Engineer: What surface does this minibinder cover on its target, the Pseudomonas T6SS immunity protein Tdi1 C-terminal domain-containing protein?

Target: MLVFDFSTPGSIGPLCFGMPRGQVRALLGETVHTFKKTSFSVNTTDAFHQADLHAYYDVNDGLKGVEFFEGSKFLWQGNALIGKTYADLKKYLLLKQAVFSPDDCGVDAHELGLGFYIPDFSDEGDSAIVKCIYLDLSVVDSTGGGSL

Starting binder: GISKEDLEKAVKILEKVMKKYLKEYGKEPETAVAQRRFEQAILNEVEEIAKELGIKAFSKDEEKRRKARKKILDNIKKELKPKFPDLDEPKRY

The two are predicted to dock like this:
């Protein structure tokens, strides 16, 4: 079973920025559903229902980002964050010394390419649950992220 | 808070801002995170316009402010959804 462990910007488990669509599909190895997310999308999106994620591609069919849903195996250095409370997420962000910016329904860690969707934050506060995570693989740490 | 008349003015201005925002960037939000960011930008613009017009702004209490912003966003989506059907959550398959 593939695990998507994030440790440095620009990659997630076996996937990395710019990986050709065919290679992404071969690595995940499951039936893919391909669709256009919006009328303005520059490319189609691959839905991997068993992995419970969407893969997003640039105009050259290179992997640019991944959206992880409730059933996915997304980890940040071994820690599953989907399904955690916002309080637990904030604690983990601080532990990792990440710069982060909360808003009404989520948190961004822009320097890592991470965004967190917490739809119930306005109603539930710190008890609201991380529903999904987006990783922008085009964000890389040119000063040190690649050496770790 | 906000009077009905002042809110109506803000919604009409926001409609114009949303049209420009969508056209200028040439895309709609594809992910839940992108949708969240887009909605945040809309609400920040509404607050900014309200301040410029001298309309009473949202509460300084962050919890009350977030709840008020959610109500405004829900109303905006309801009014604009017939014209902009992709303003709701992005598709999932």

Analyst: Mostly strands and adjoining loops, bearing aromatic and acidic side chains. The structures and binding effects are all computed and would need experimental confirmation.

Engineer: With the starting binder as template, is binding preserved in p.Ala50Val?

Analyst: Essentially, yes, as predicted. Neither side chain at this second-helix position makes steady target contact, so the template stays.

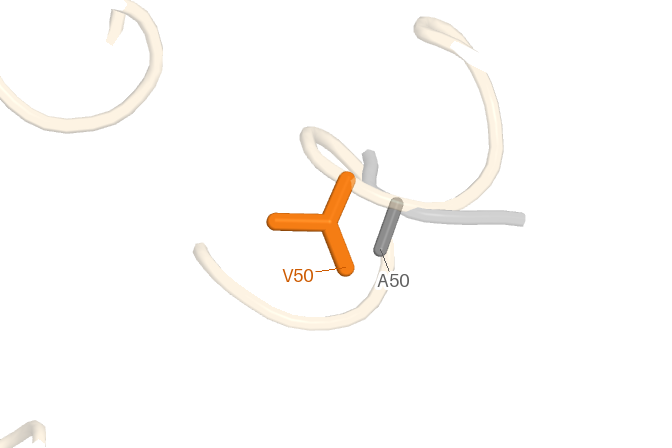
Binder p.Ala50Val has no target residue nearby; close-ups show old side chains gray, new ones orange and target residues blue. Throughout, dashed lines are the polar contacts of just the one model drawn; the discussion ignores those that don't recur across predictions.

Engineer: Does p.Lys67Ser hurt binding?

Analyst: Yes, predicted binding falls. On the third helix, lysine grazes target Ser122 and Asp123, while serine makes no steady contact. A long, positive side chain may suit that acidic neighbourhood.

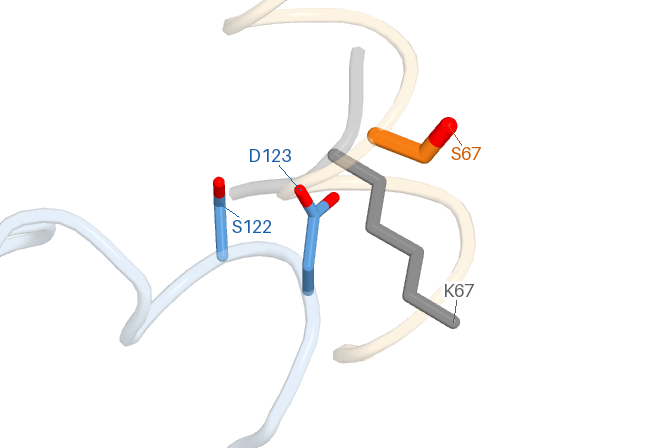
Binder p.Lys67Ser beside target Ser122 and Asp123.

Engineer: Does p.Glu30Met + p.Arg36His make a better binder?

Analyst: No, a far worse one in the model, with a shifted pose. The binder's loop residue Glu30 hydrogen-bonds to target Ser41 and, through backbone, to Lys37 and Tyr56; methionine only rests against Thr38. Its second-helix Arg36 forms salt bridges with target Asp103 and Asp108 and hydrogen bonds to the Val107 and Phe116 backbone. Histidine loses these, instead hydrogen-bonding to Tyr117 and touching Cys105 and Pro119. Either mutation could be responsible.

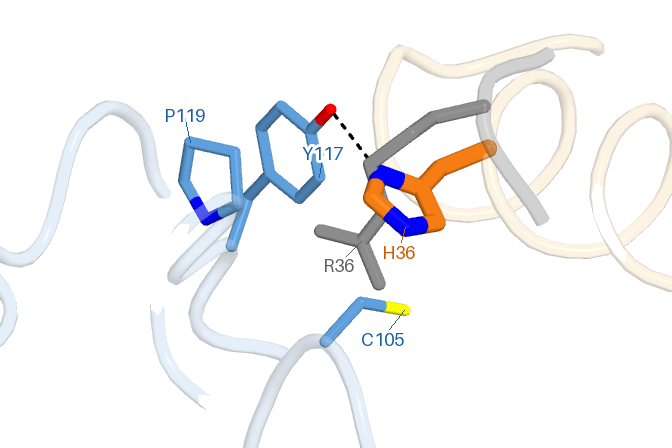
Binder p.Arg36His near target Cys105, Tyr117 and Pro119, with the old binder overlaid on the new pose.

Engineer: Should p.Arg66Tyr be avoided?

Analyst: Yes, computed binding drops sharply. The third-helix arginine lies against target Phe121 and Ser122, whereas the tyrosine design has no reliable placement. Perhaps a rigid ring fits poorly there.

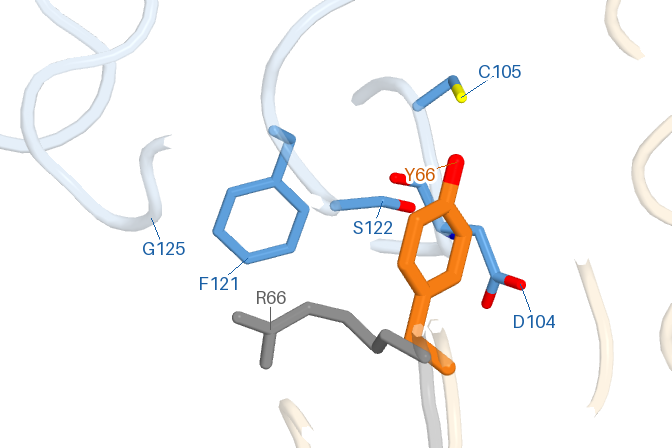
Binder p.Arg66Tyr overlaid on the earlier pose, near target Asp104, Cys105, Phe121 and Ser122.

Engineer: Does p.Asn75Arg favour or disfavour binding?

Analyst: It favours predicted binding and becomes the template. Neither residue at this third-helix position steadily touches the target, so the effect seems indirect. Binder Gln40 gains a hydrogen bond to target Asp104, and binder Lys70 a salt bridge with Asp123, although binder Arg66 loses its packing.

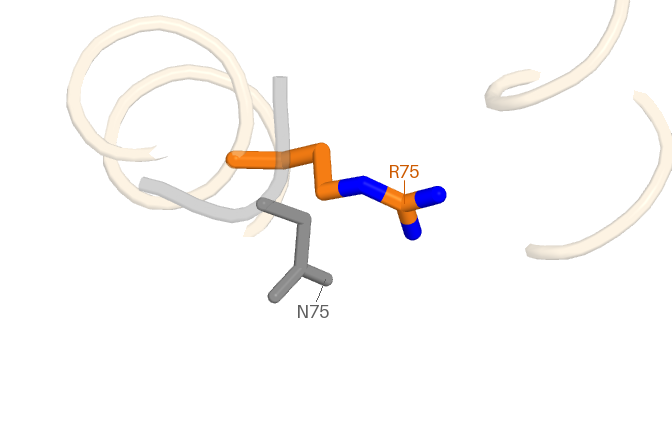
Binder p.Asn75Arg, with no target residue close enough to draw.

Engineer: What's the binding outcome of p.Ile49Glu + p.Lys71Ile?

Analyst: A predicted improvement, so both mutations join the template. These second- and third-helix positions lack steady target contact before and after. Elsewhere, binder Tyr25 replaces Lys27 against target Phe40, and binder Asp88 meets target Tyr117 and Lys131, while binder Arg92 loses its salt bridge with target Asp52. Neither mutation can be credited alone.

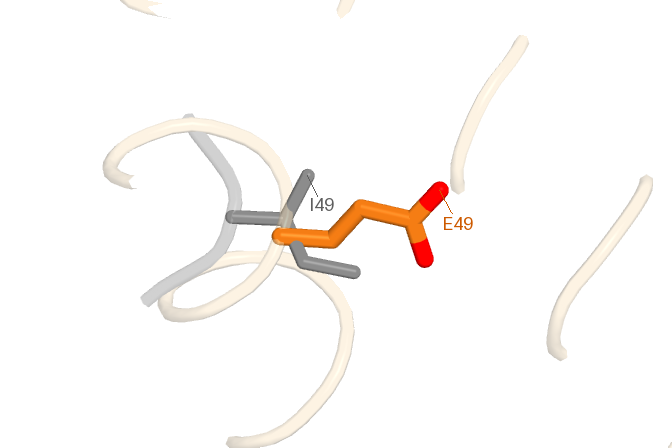
Binder p.Ile49Glu, with no target residue within drawing range.

Engineer: Is binding preserved with p.Glu52Lys + p.Ala57Phe?

Analyst: Yes, it is expected to be about the same, and neither is kept. Both positions, in the second helix and a loop, stay clear of the target. Binder Tyr93 trades target Lys37 and His54 for His33.

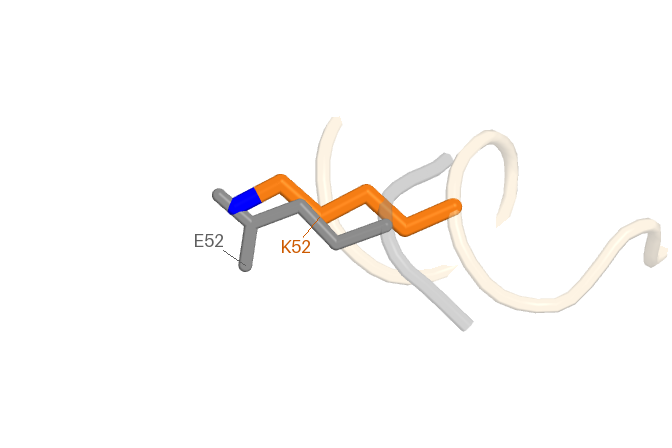
Binder p.Glu52Lys, with no target residue nearby.

Engineer: Does p.Lys70Tyr hurt binding?

Analyst: Yes, severely, according to the prediction. The third-helix lysine contacts target Ser122 and pairs with Asp123. Tyrosine keeps only the Ser122 contact, suggesting that the positive charge matters.

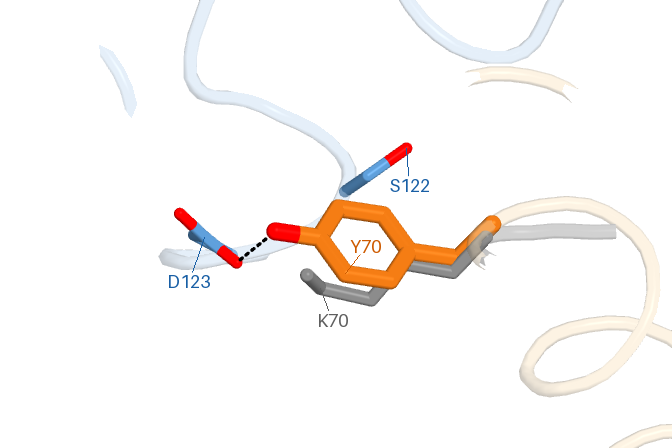
Binder p.Lys70Tyr beside target Ser122 and Asp123.

Engineer: Does p.Gln40Arg make a better binder?

Analyst: No, it is modelled as much worse. The second-helix glutamine touches target Asp103 and hydrogen-bonds to Asp104. Arginine leaves Asp104 and forms salt bridges with Asp103 and Asp108. Binder Arg36 already pairs with both, so another arginine may crowd the site despite its complementary charge.

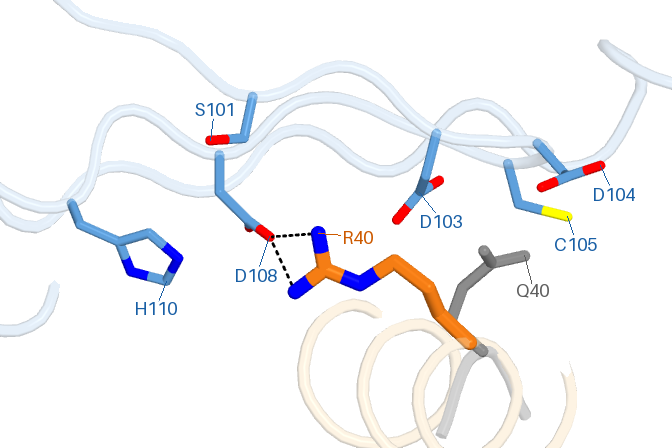
Binder p.Gln40Arg near target Asp103, Asp104 and Asp108.

Engineer: Should p.Tyr25Leu be avoided?

Analyst: Not necessarily; it's computed as neutral, and the template stays. Both residues at this loop position lean on target Phe40, so a nonpolar side chain seems sufficient without a ring.

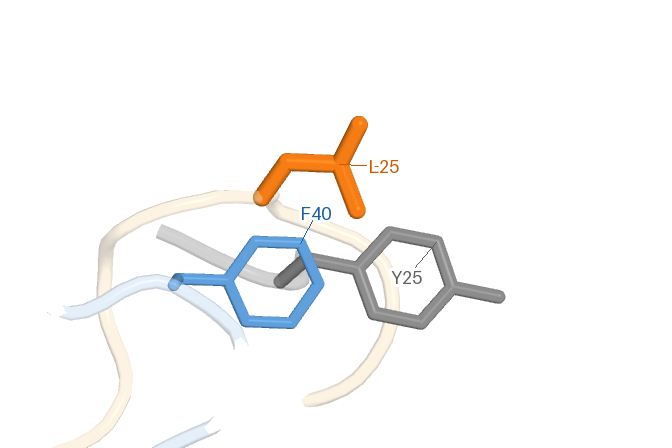
Binder p.Tyr25Leu against target Phe40.

Engineer: Does p.Leu43Tyr + p.Leu73Val favour or disfavour binding?

Analyst: It strongly disfavours predicted binding. The binder's second-helix Leu43 brushes target Asp104, but tyrosine makes no steady contact. Its third-helix Leu73 sits against Asp104, which the shorter valine hardly reaches. Binder Gln40 also loses its hydrogen bond there. The fit around that aspartate probably loosens, though the mutations' effects can't be separated.

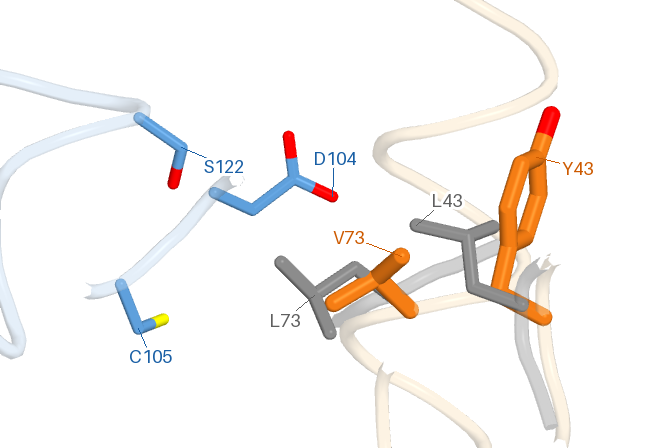
Binder p.Leu43Tyr + p.Leu73Val near target Asp104, Cys105 and Ser122.

Engineer: What's the binding outcome of p.Arg69His?

Analyst: A predicted reduction. The third-helix arginine forms a salt bridge with target Asp104. Histidine touches and hydrogen-bonds to it but, being mostly uncharged, is probably a weaker partner.

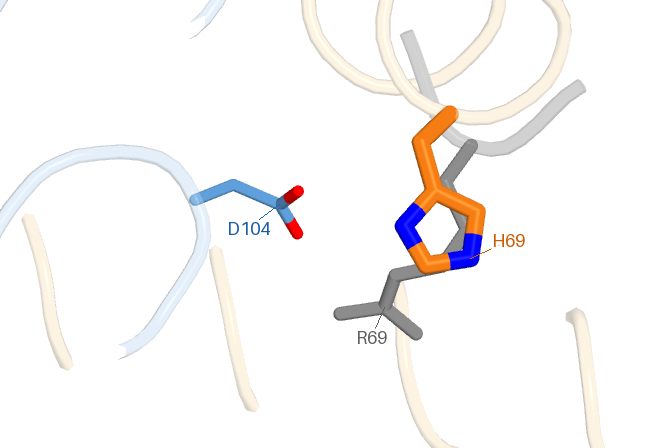
Binder p.Arg69His beside target Asp104.

Engineer: Is binding preserved in p.Thr31Ile?

Analyst: No, it's greatly reduced in the model. Both residues at this loop position nestle against target Tyr56, Glu67 and Tyr134, so direct contacts don't explain it. Extra bulk or the missing hydroxyl may disturb the loop, since neighbouring binder Glu30 loses its backbone hydrogen bond to target Lys37.

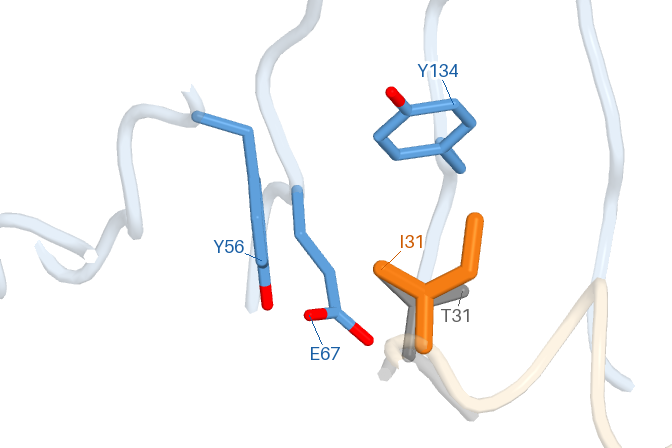
Binder p.Thr31Ile against target Tyr56, Glu67 and Tyr134.

Engineer: Does p.Pro29Ala + p.Glu52Lys hurt binding?

Analyst: No, predicted binding is essentially unchanged, and the template stands. The loop proline only skims target Thr38, alanine makes no steady contact, and binder position 52 remains off the interface. Nearby loop contacts rearrange without apparent cost.

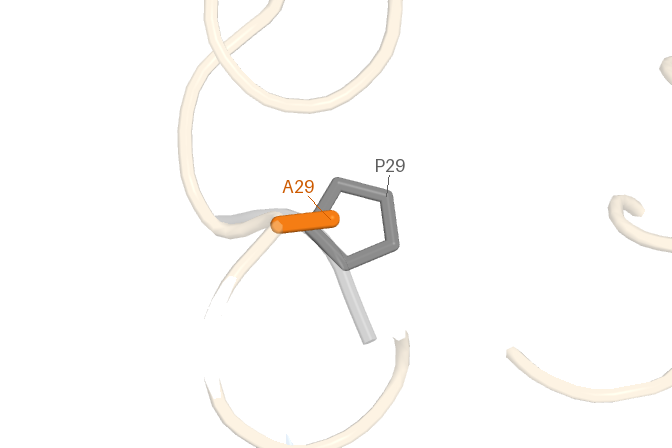
Binder p.Pro29Ala, with no target residue close enough to show.

Engineer: Does p.Arg36Leu make a better binder?

Analyst: No, it is predicted to be far worse, with no dependable pose. Leucine's side chain can supply neither arginine's salt bridges to target Asp103 and Asp108 nor its hydrogen bonds to the target backbone. Changed alone here, this second-helix arginine looks like an anchor.

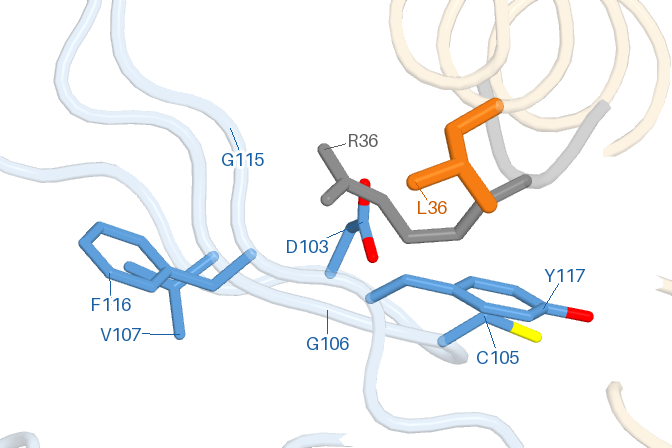
Binder p.Arg36Leu near target Asp103, Val107, Phe116 and Tyr117.

Engineer: Which design is best overall?

Analyst: The one carrying p.Ile49Glu + p.Lys71Ile + p.Asn75Arg. It is predicted to bind far better than the start, with a confidently modelled interface, although none of its mutated residues steadily touches the target.

Final binder: GISKEDLEKAVKILEKVMKKYLKEYGKEPETAVAQRRFEQAILNEVEEEAKELGIKAFSKDEEKRRKARKIILDRIKKELKPKFPDLDEPKRY

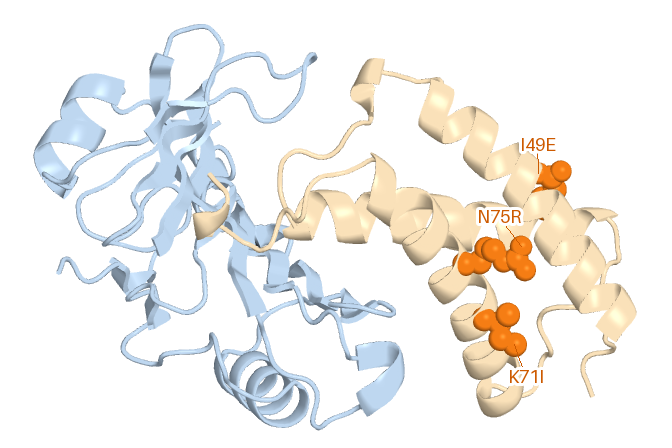
The final complex, with the target pale blue, the binder pale orange and mutated side chains as orange spheres.

Engineer: What does this target want from a binder?

Analyst: The predictions favour positive side chains facing its aspartates: binder Arg36 at Asp103 and Asp108, Arg69 at Asp104, and Lys70 at Asp123, with Lys67 nearby. They favour neutral, polar Gln40 at Asp104, small, polar Thr31 against target Tyr56, Glu67 and Tyr134, and either tyrosine or leucine at binder position 25 against target Phe40. Binder Glu30, Leu43 and Leu73 are sensible to retain, though each is changed only within a pair.

They disfavour removing those positive charges, or placing arginine at binder position 40, isoleucine at 31 or tyrosine at 66. The predicted gains come from helical positions outside the direct interface, with the anchoring side chains left intact.